Interviewer: We start with a nanobody against a putative Fis-like DNA-binding protein from Gammaproteobacteria.

The target sequence is: MDNKLVKHTHTAQPTTPPQTLRDSVHHSMTSYFKQLDGQPVTDVYQMVLAEIEAPLFETVMAYTKDNQTKASELLGLNRGTLRKKLKQYGLL

The starting nanobody is: QVQLVESGGGLVQPGGSLRLSCAASGFIFIGSDMIWVRQAPGKGPEWIAYITPLGSTERDDSTKGRFTISRDNAKNTLYLQMTSLKPEDTALYYCARGKGSTLEIDYRGPGTQVTVSS

The two are predicted to dock like this:
Amino acid sequence: MDNKLVKHTHTAQPTTPPQTLRDSVHHSMTSYFKQLDGQPVTDVYQMVLAEIEAPLFETVMAYTKDNQTKASELLGLNRGTLRKKLKQYGLL
Amino acid sequence: QVQLVESGGGLVQPGGSLRLSCAASGFIFIGSDMIWVRQAPGKGPEWIAYITPLGSTERDDSTKGRFTISRDNAKNTLYLQMTSLKPEDTALYYCARGKGSTLEIDYRGPGTQVTVSS
């Protein structure tokens, strides 16, 4: 088949659109479940939550210049919860 | 039963490169956090890098980007690409399965020896 563009790749390859956070999660999980192939995993909720929370806390702490009070207000979390999460992700 | 079998170690000159592999069986690899750890003679274990089920990675600052962890879920295999190797990288390298939290380990392999020397 020709290789001009996309020759005989007969299904569209998934693209990773740089669109929205929602689209990114959907794309990643669709790919993950295809690879999973029926294997009985648990804890997918926490697995996905950790992927989102880590960059969220990292960027908020950078935005607030490590001010935990401002970060907790911005996130809508109390200081205790925020500190527990920061410790969990190695940001404290 | 859980098995982790490392390979790819050996003797290499300073500045060289090695790719370590860890073949996993007996558990659901695609759902597990995976970790590379090393232990030099006379020292305690030192974590190097970990990778999540969804492919996010973290590594210890001590390697300064010289080591890259990756996984192939279709082959149930964990990798460590090492470059710019130094004599202080001489150690037993082993892969490990994480248990819930970052760096907590519930199983490790026997390891593969890496020796960096002229």
């Amino acid at each position: 088949m020709d290789n001009k563009l996309v020759k005989h790749t007969h299904t569209a390859q998934p693209t990773t659109p740089p669109q929205t956070l929602r689209d990114s999660v959907h794309h990643s999980m669709t790919s993950y479940f295809k690879q999973l192939d029926g294997q009985p995993v648990t804890d997918v909720y926490q697995m996905v939550l950790a992927e989102i929370e880590a960059p969220l806390f990292e960027t908020v702490m950078a935005y607030t210049k490590d001010n935990q009070t401002k970060a907790s207000e911005l996130l809508g979390l109390n200081r205790g919860t925020l500190r527990k999460k920061l410790k969990q992700y190695g940001l404290l | 039963q859980v098995q982790l079998v490392e390979s790819g170690g050996g003797l290499v000159q300073p500045g060289g490169s090695l790719r370590l592999s860890c073949a996993a069986s007996g558990f659901i690899f695609i759902g597990s956090d995976m970790i590379w750890v090393r232990q030099a003679p006379g020292k305690g274990p030192e974590w190097i890098a970990y990778i999540t089920p969804l492919g996010s990675t973290e590594r210890d600052d001590s390697t300064k980007g010289r080591f890259t962890i990756s996984r192939d879920n279709a082959k149930n295999t964990l990798y460590l690409q090492m470059t710019s190797l130094k004599p202080e990288d001489t150690a037993l390298y082993y892969c490990a399965r994480g248990k819930g939290s970052t760096l907590e380990i519930d199983y490790r392999g026997p390891g593969t020896q890496v020796t960096v020397s002229s």

How does it sit on the target?

Designer: The structures are computed rather than measured, so every effect on binding is a prediction. Numbering runs sequentially along each chain, without an antibody scheme.

In the binder's CDR2, L54 nestles among target M29, Y32, M47, V48 and E51, while P53 rests on target M47. Binder T52 and S56 hydrogen-bond to target E51. In CDR1, I28 lies against target Q39 and P40, and I30 against target Y32, Q35 and L36, with its backbone hydrogen-bonded to Y32. Framework N73 bonds to target Q35.

Interviewer: What does the binder mutation L54V do?

Designer: It is predicted to be severely damaging. Leucine reaches into a largely hydrophobic patch, whereas the valine design has no reliable placement on the target. The shorter side chain probably cannot fill that space.

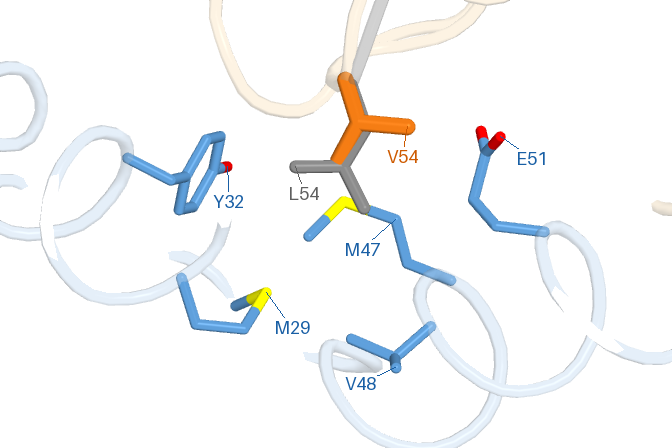
L54V laid onto the earlier design's pose, with the old side chain gray, the new one orange and target M29, Y32, M47, V48 and E51 blue. Only one of the repeated predictions is pictured each time, with dashes for its possible hydrogen bonds; only those that persist from model to model count as bonds in the text.

Interviewer: And E58R, in CDR2?

Designer: That gives a better predicted binder, which becomes the current lead. The glutamate has no stable partner, but arginine hydrogen-bonds to the backbone of target Y89 and G90, plausibly because it is long and can donate to carbonyls. Binder T102 also meets target Q88, while binder I28 leaves target Q39.

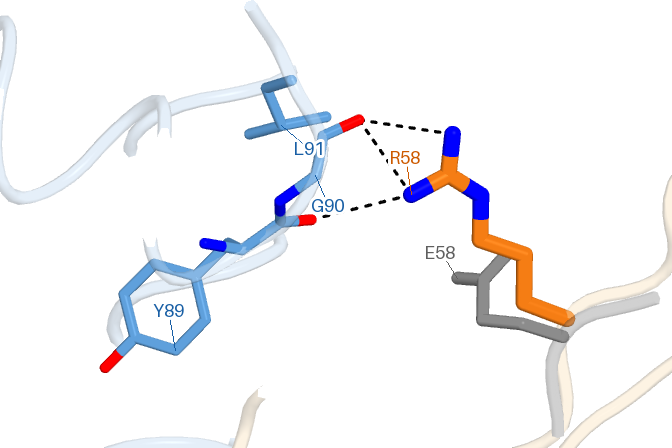
E58R with target Y89, G90 and L91.

Interviewer: How about I28T in CDR1?

Designer: It is predicted to be tolerated, without gain, so isoleucine stays. Threonine keeps the contact with target P40, bonds to its backbone and reaches Q39. Binder T102 loses target Q88, which may offset those additions.

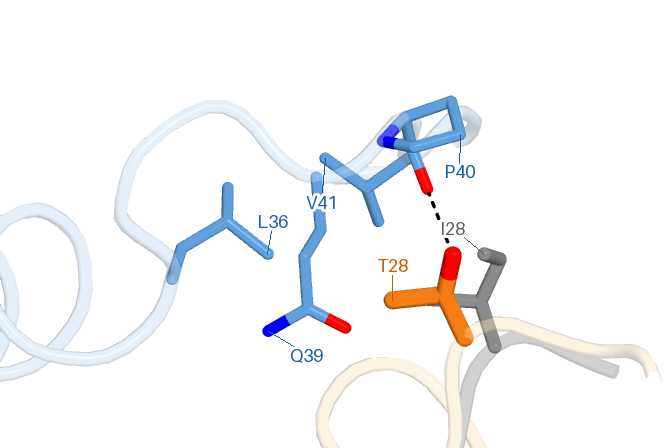
I28T with target L36, Q39, P40 and V41.

Interviewer: What happens with L103I in CDR3?

Designer: Predicted binding is about the same. Leucine has no persistent contact here, and isoleucine leans on target G90, but that is not enough to displace the current lead.

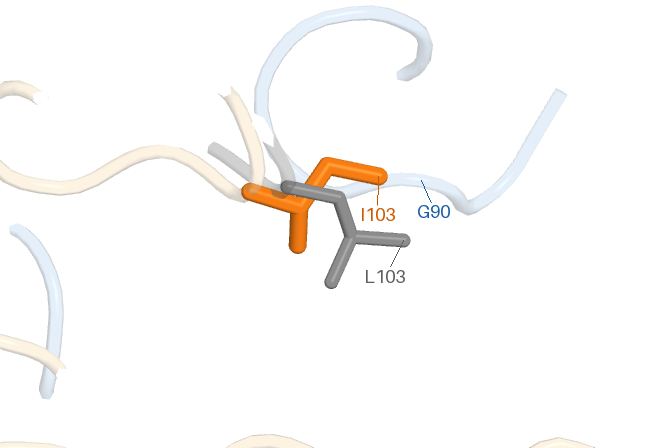
L103I with target G90.

Interviewer: And G31A in CDR1?

Designer: The prediction is neutral, and glycine stays. It only grazes target Y32, V41 and D43. Alanine's added methyl group finds room against V41, with no evident benefit.

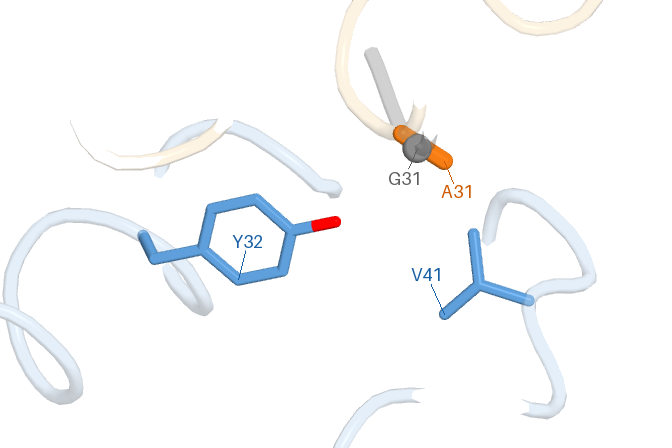
G31A with target Y32 and V41.

Interviewer: What about D33L, in the same loop?

Designer: It is predicted to be advantageous and joins E58R in the current lead. Neither residue makes a lasting target contact, so the effect looks indirect. Binder W47 now meets target G90, and binder Y50 lies against target Y89 and bonds to its backbone, though binder N73 loses its bond to target Q35. Replacing a charge with a hydrophobic side chain may help the neighbouring aromatics settle.

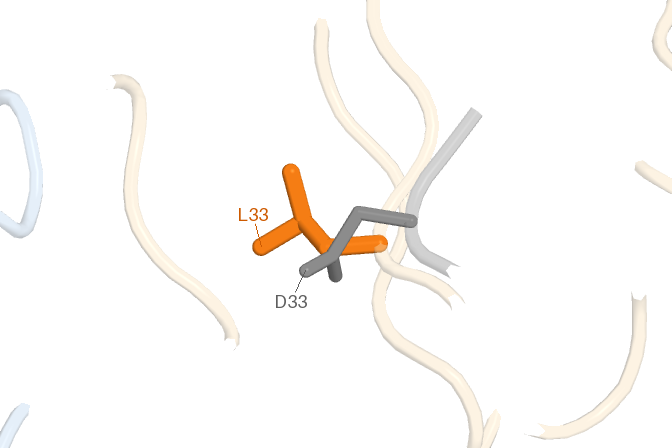
D33L, with no target residue near enough to be drawn.

Interviewer: How does E104D in CDR3 fare?

Designer: Predicted binding hardly moves, so the mutation is not kept. Glutamate has no regular partner and aspartate merely brushes target Q88, suggesting that neither acid contributes much.

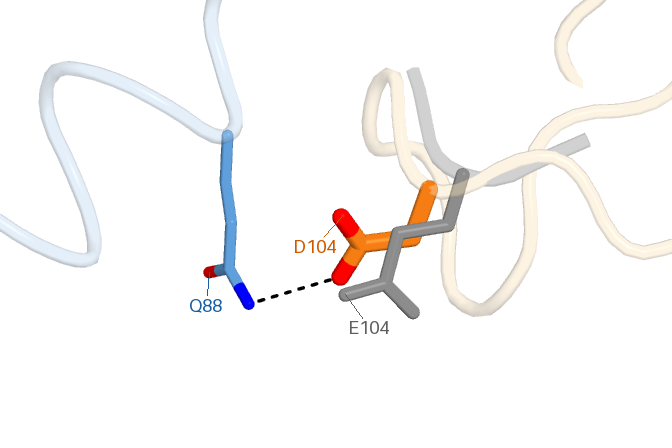
E104D with target Q88.

Interviewer: And L103S?

Designer: This design is a poorer predicted binder. In the current lead, L103 now makes a backbone-to-backbone hydrogen bond with target Q88, which serine only skims. Binder W47 and Y50 lose their packing on target G90 and Y89, although binder T52 and N73 gain contacts with target E51 and Q35. A larger, nonpolar side chain may help hold the backbone in place.

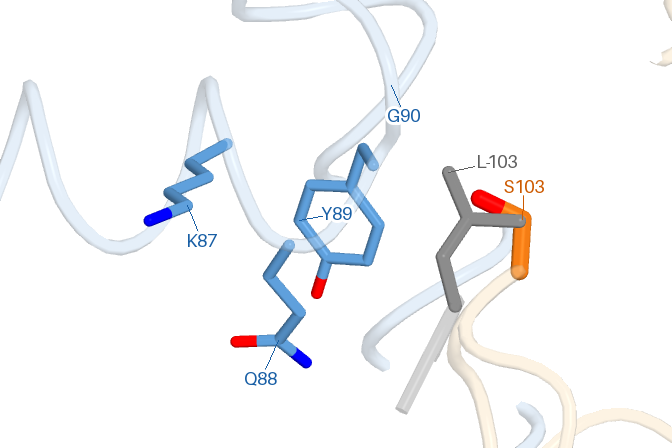
L103S with target K87, Q88, Y89 and G90.

Interviewer: What does I28V do?

Designer: It is predicted to be tolerated, leaving the current lead as it is. Isoleucine at this stage touches target Q39, P40 and V41. The smaller valine gives up V41, apparently at little cost.

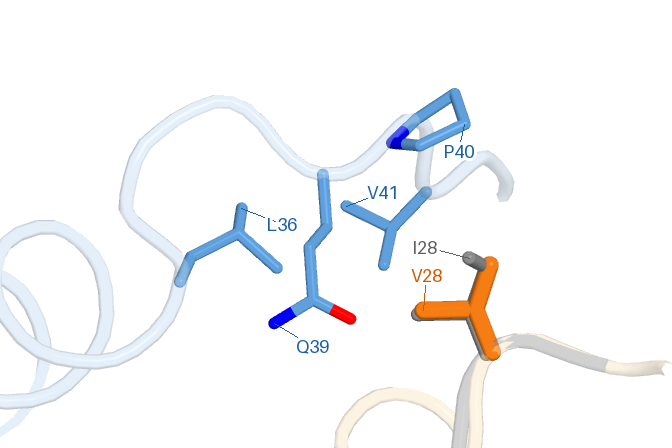
I28V with target L36, Q39, P40 and V41.

Interviewer: How about Y50R in CDR2?

Designer: That is predicted to be damaging. Tyrosine packs against target Y89 and bonds to its backbone, while arginine finds no stable partner. Binder W47, R58 and T102 also lose their packing on target G90, L91 and Q88, respectively. New contacts from binder L54 to target V48 and binder R58 to target Y89 seem not to compensate.

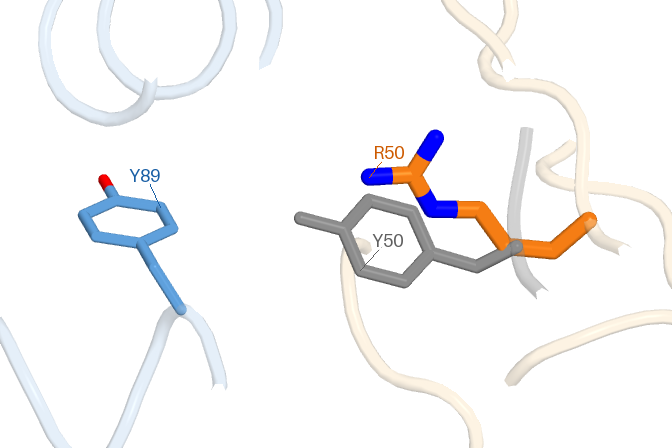
Y50R with target Y89.

Interviewer: What about L103I on the current lead?

Designer: Here it makes a better predicted binder and is carried forward. Isoleucine preserves the backbone bond with target Q88 and adds packing against G90. The same mutation is neutral before D33L, so its value seems to depend on how the surrounding surface is seated.

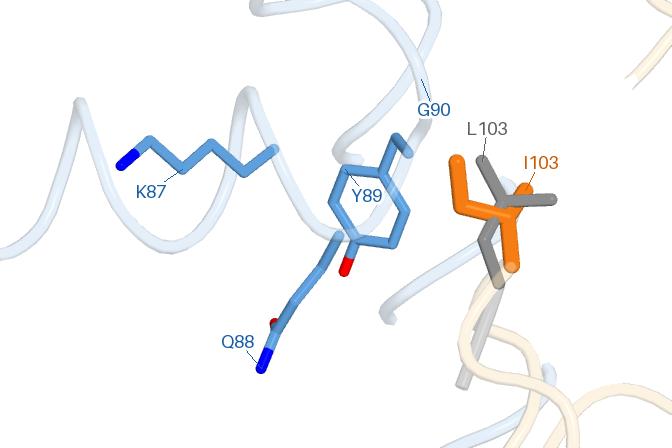
L103I with target K87, Q88, Y89 and G90.

Interviewer: And P53Y in CDR2?

Designer: The result is a poorer predicted binder. Tyrosine keeps proline's contact with target M47, reaches Y32 and bonds to the backbone of M47 and V48. However, binder L54 loses target M47. Disturbing that leucine, or giving up proline's rigidity, may cost more than the new contacts return.

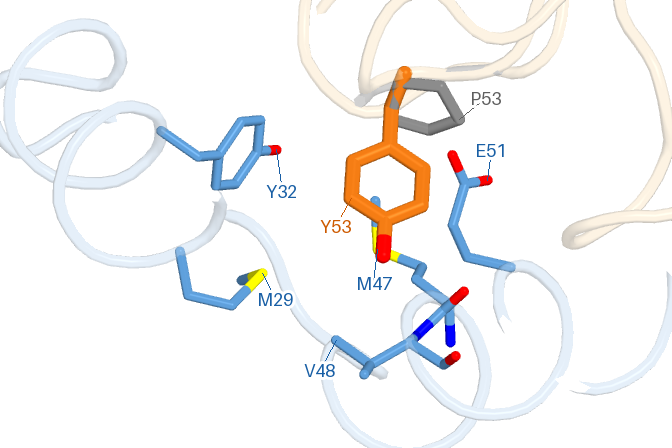
P53Y with target M29, Y32, M47, V48 and E51.

Interviewer: What happens with I30Y in CDR1?

Designer: It is predicted to be damaging. The backbone bond to target Y32 and the contact with L36 survive, but the side chain trades packing on Y32 and Q35 for Q39, V41 and a bond to the P40 backbone. Binder I28 also loses target V41. Isoleucine seems to fit the helix better than a ring that reaches toward the adjoining loop.

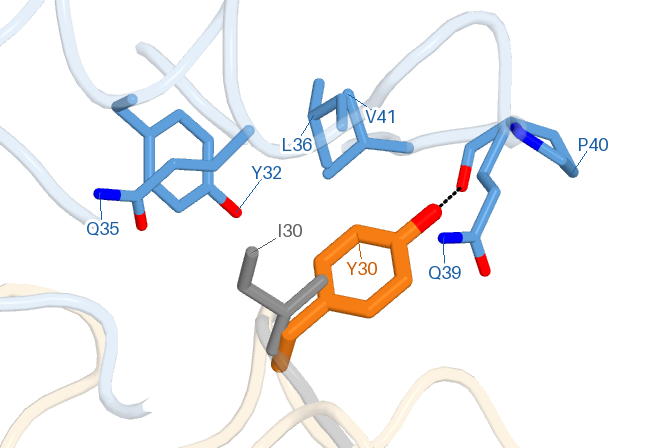
I30Y with target Y32, Q35, L36, Q39, P40 and V41.

Interviewer: And S56N in CDR2?

Designer: Asparagine makes a poorer predicted binder, so serine stays. Both hydrogen-bond to target E51, and binder T52 even gains packing there. The contacts do not explain the decline.

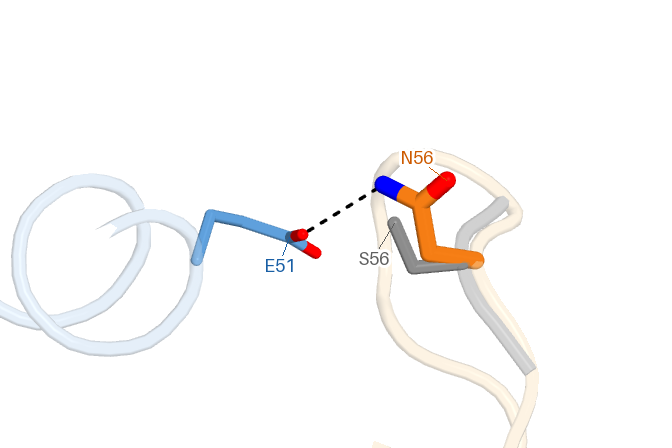
S56N with target E51.

Interviewer: How does Y50G fare?

Designer: It is predicted to be highly damaging. Glycine loses tyrosine's packing and hydrogen bond with target Y89. Binder W47 also parts from target G90, and binder I103 loses its backbone bond with target Q88. As with Y50R, the losses spread, suggesting that the ring supports this whole patch.

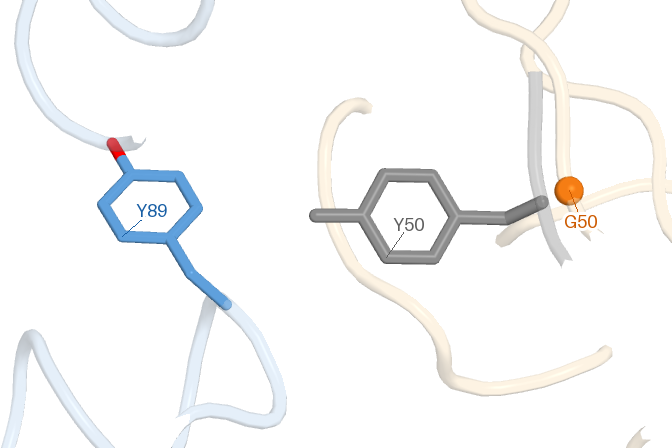
Y50G with target Y89.

Interviewer: What about I103Y?

Designer: That design is a far poorer predicted binder. Tyrosine lies against target Y89 and G90 and bonds to the G90 backbone, but the backbone pairing with Q88 disappears. So do binder Y50's bond to target Y89 and the packing of binder W47 and I28 on target G90 and V41. The ring is probably too bulky for a position where serine seems too small or polar.

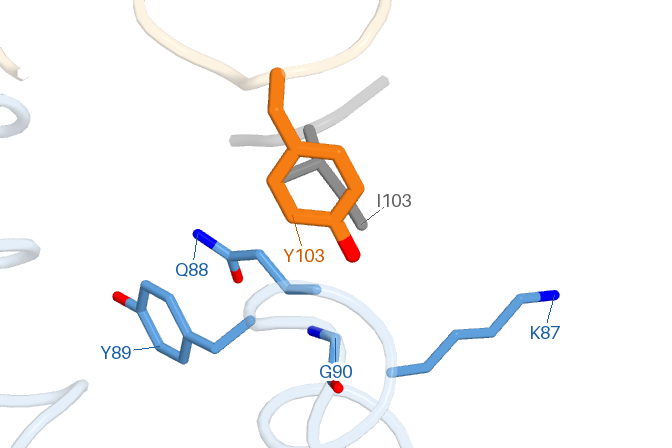
I103Y with target K87, Q88, Y89 and G90.

Interviewer: Which design comes out best overall?

Designer: The one combining D33L, E58R and L103I. It is a far better predicted binder than the start, with a confidently modelled interface.

Its sequence is: QVQLVESGGGLVQPGGSLRLSCAASGFIFIGSLMIWVRQAPGKGPEWIAYITPLGSTRRDDSTKGRFTISRDNAKNTLYLQMTSLKPEDTALYYCARGKGSTIEIDYRGPGTQVTVSS

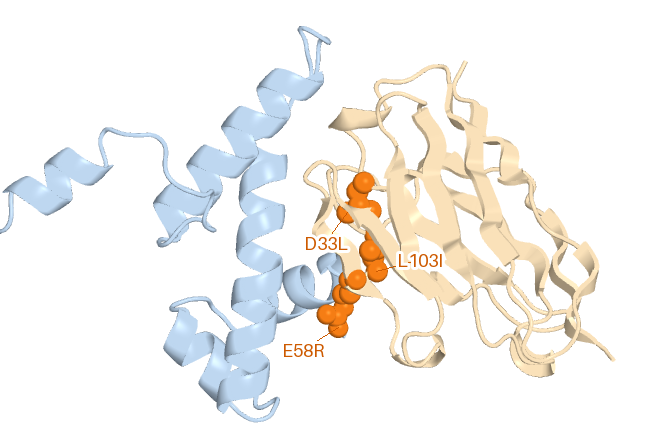
The whole final complex, with the target pale blue, the binder pale orange and the side chains that differ from the start as orange spheres.

Interviewer: So what does this target want from a binder?

Designer: Against the helical surface around target Y32, M47 and E51, the predictions favor leucine's reach at binder position 54, proline at 53 and isoleucine at 30, with the small hydroxyl side chains of binder T52 and S56 bonding to target E51.

Along target Q88 to L91, they favor tyrosine at binder position 50 and a medium aliphatic residue, preferably isoleucine, at 103, supported by binder W47 and T102. Leucine at 33 appears to help indirectly. Arginine suits binder position 58: in the final model it forms a salt bridge with the target's own E58, bonds to the target G90 backbone and rests on target L91.

The modest changes at binder positions 28, 31 and 104 make little predicted difference. The predictions argue against shortening binder L54, removing the ring at 50, placing asparagine at 56 or serine at 103, and putting tyrosine at 30, 53 or 103, even where it adds hydrogen bonds.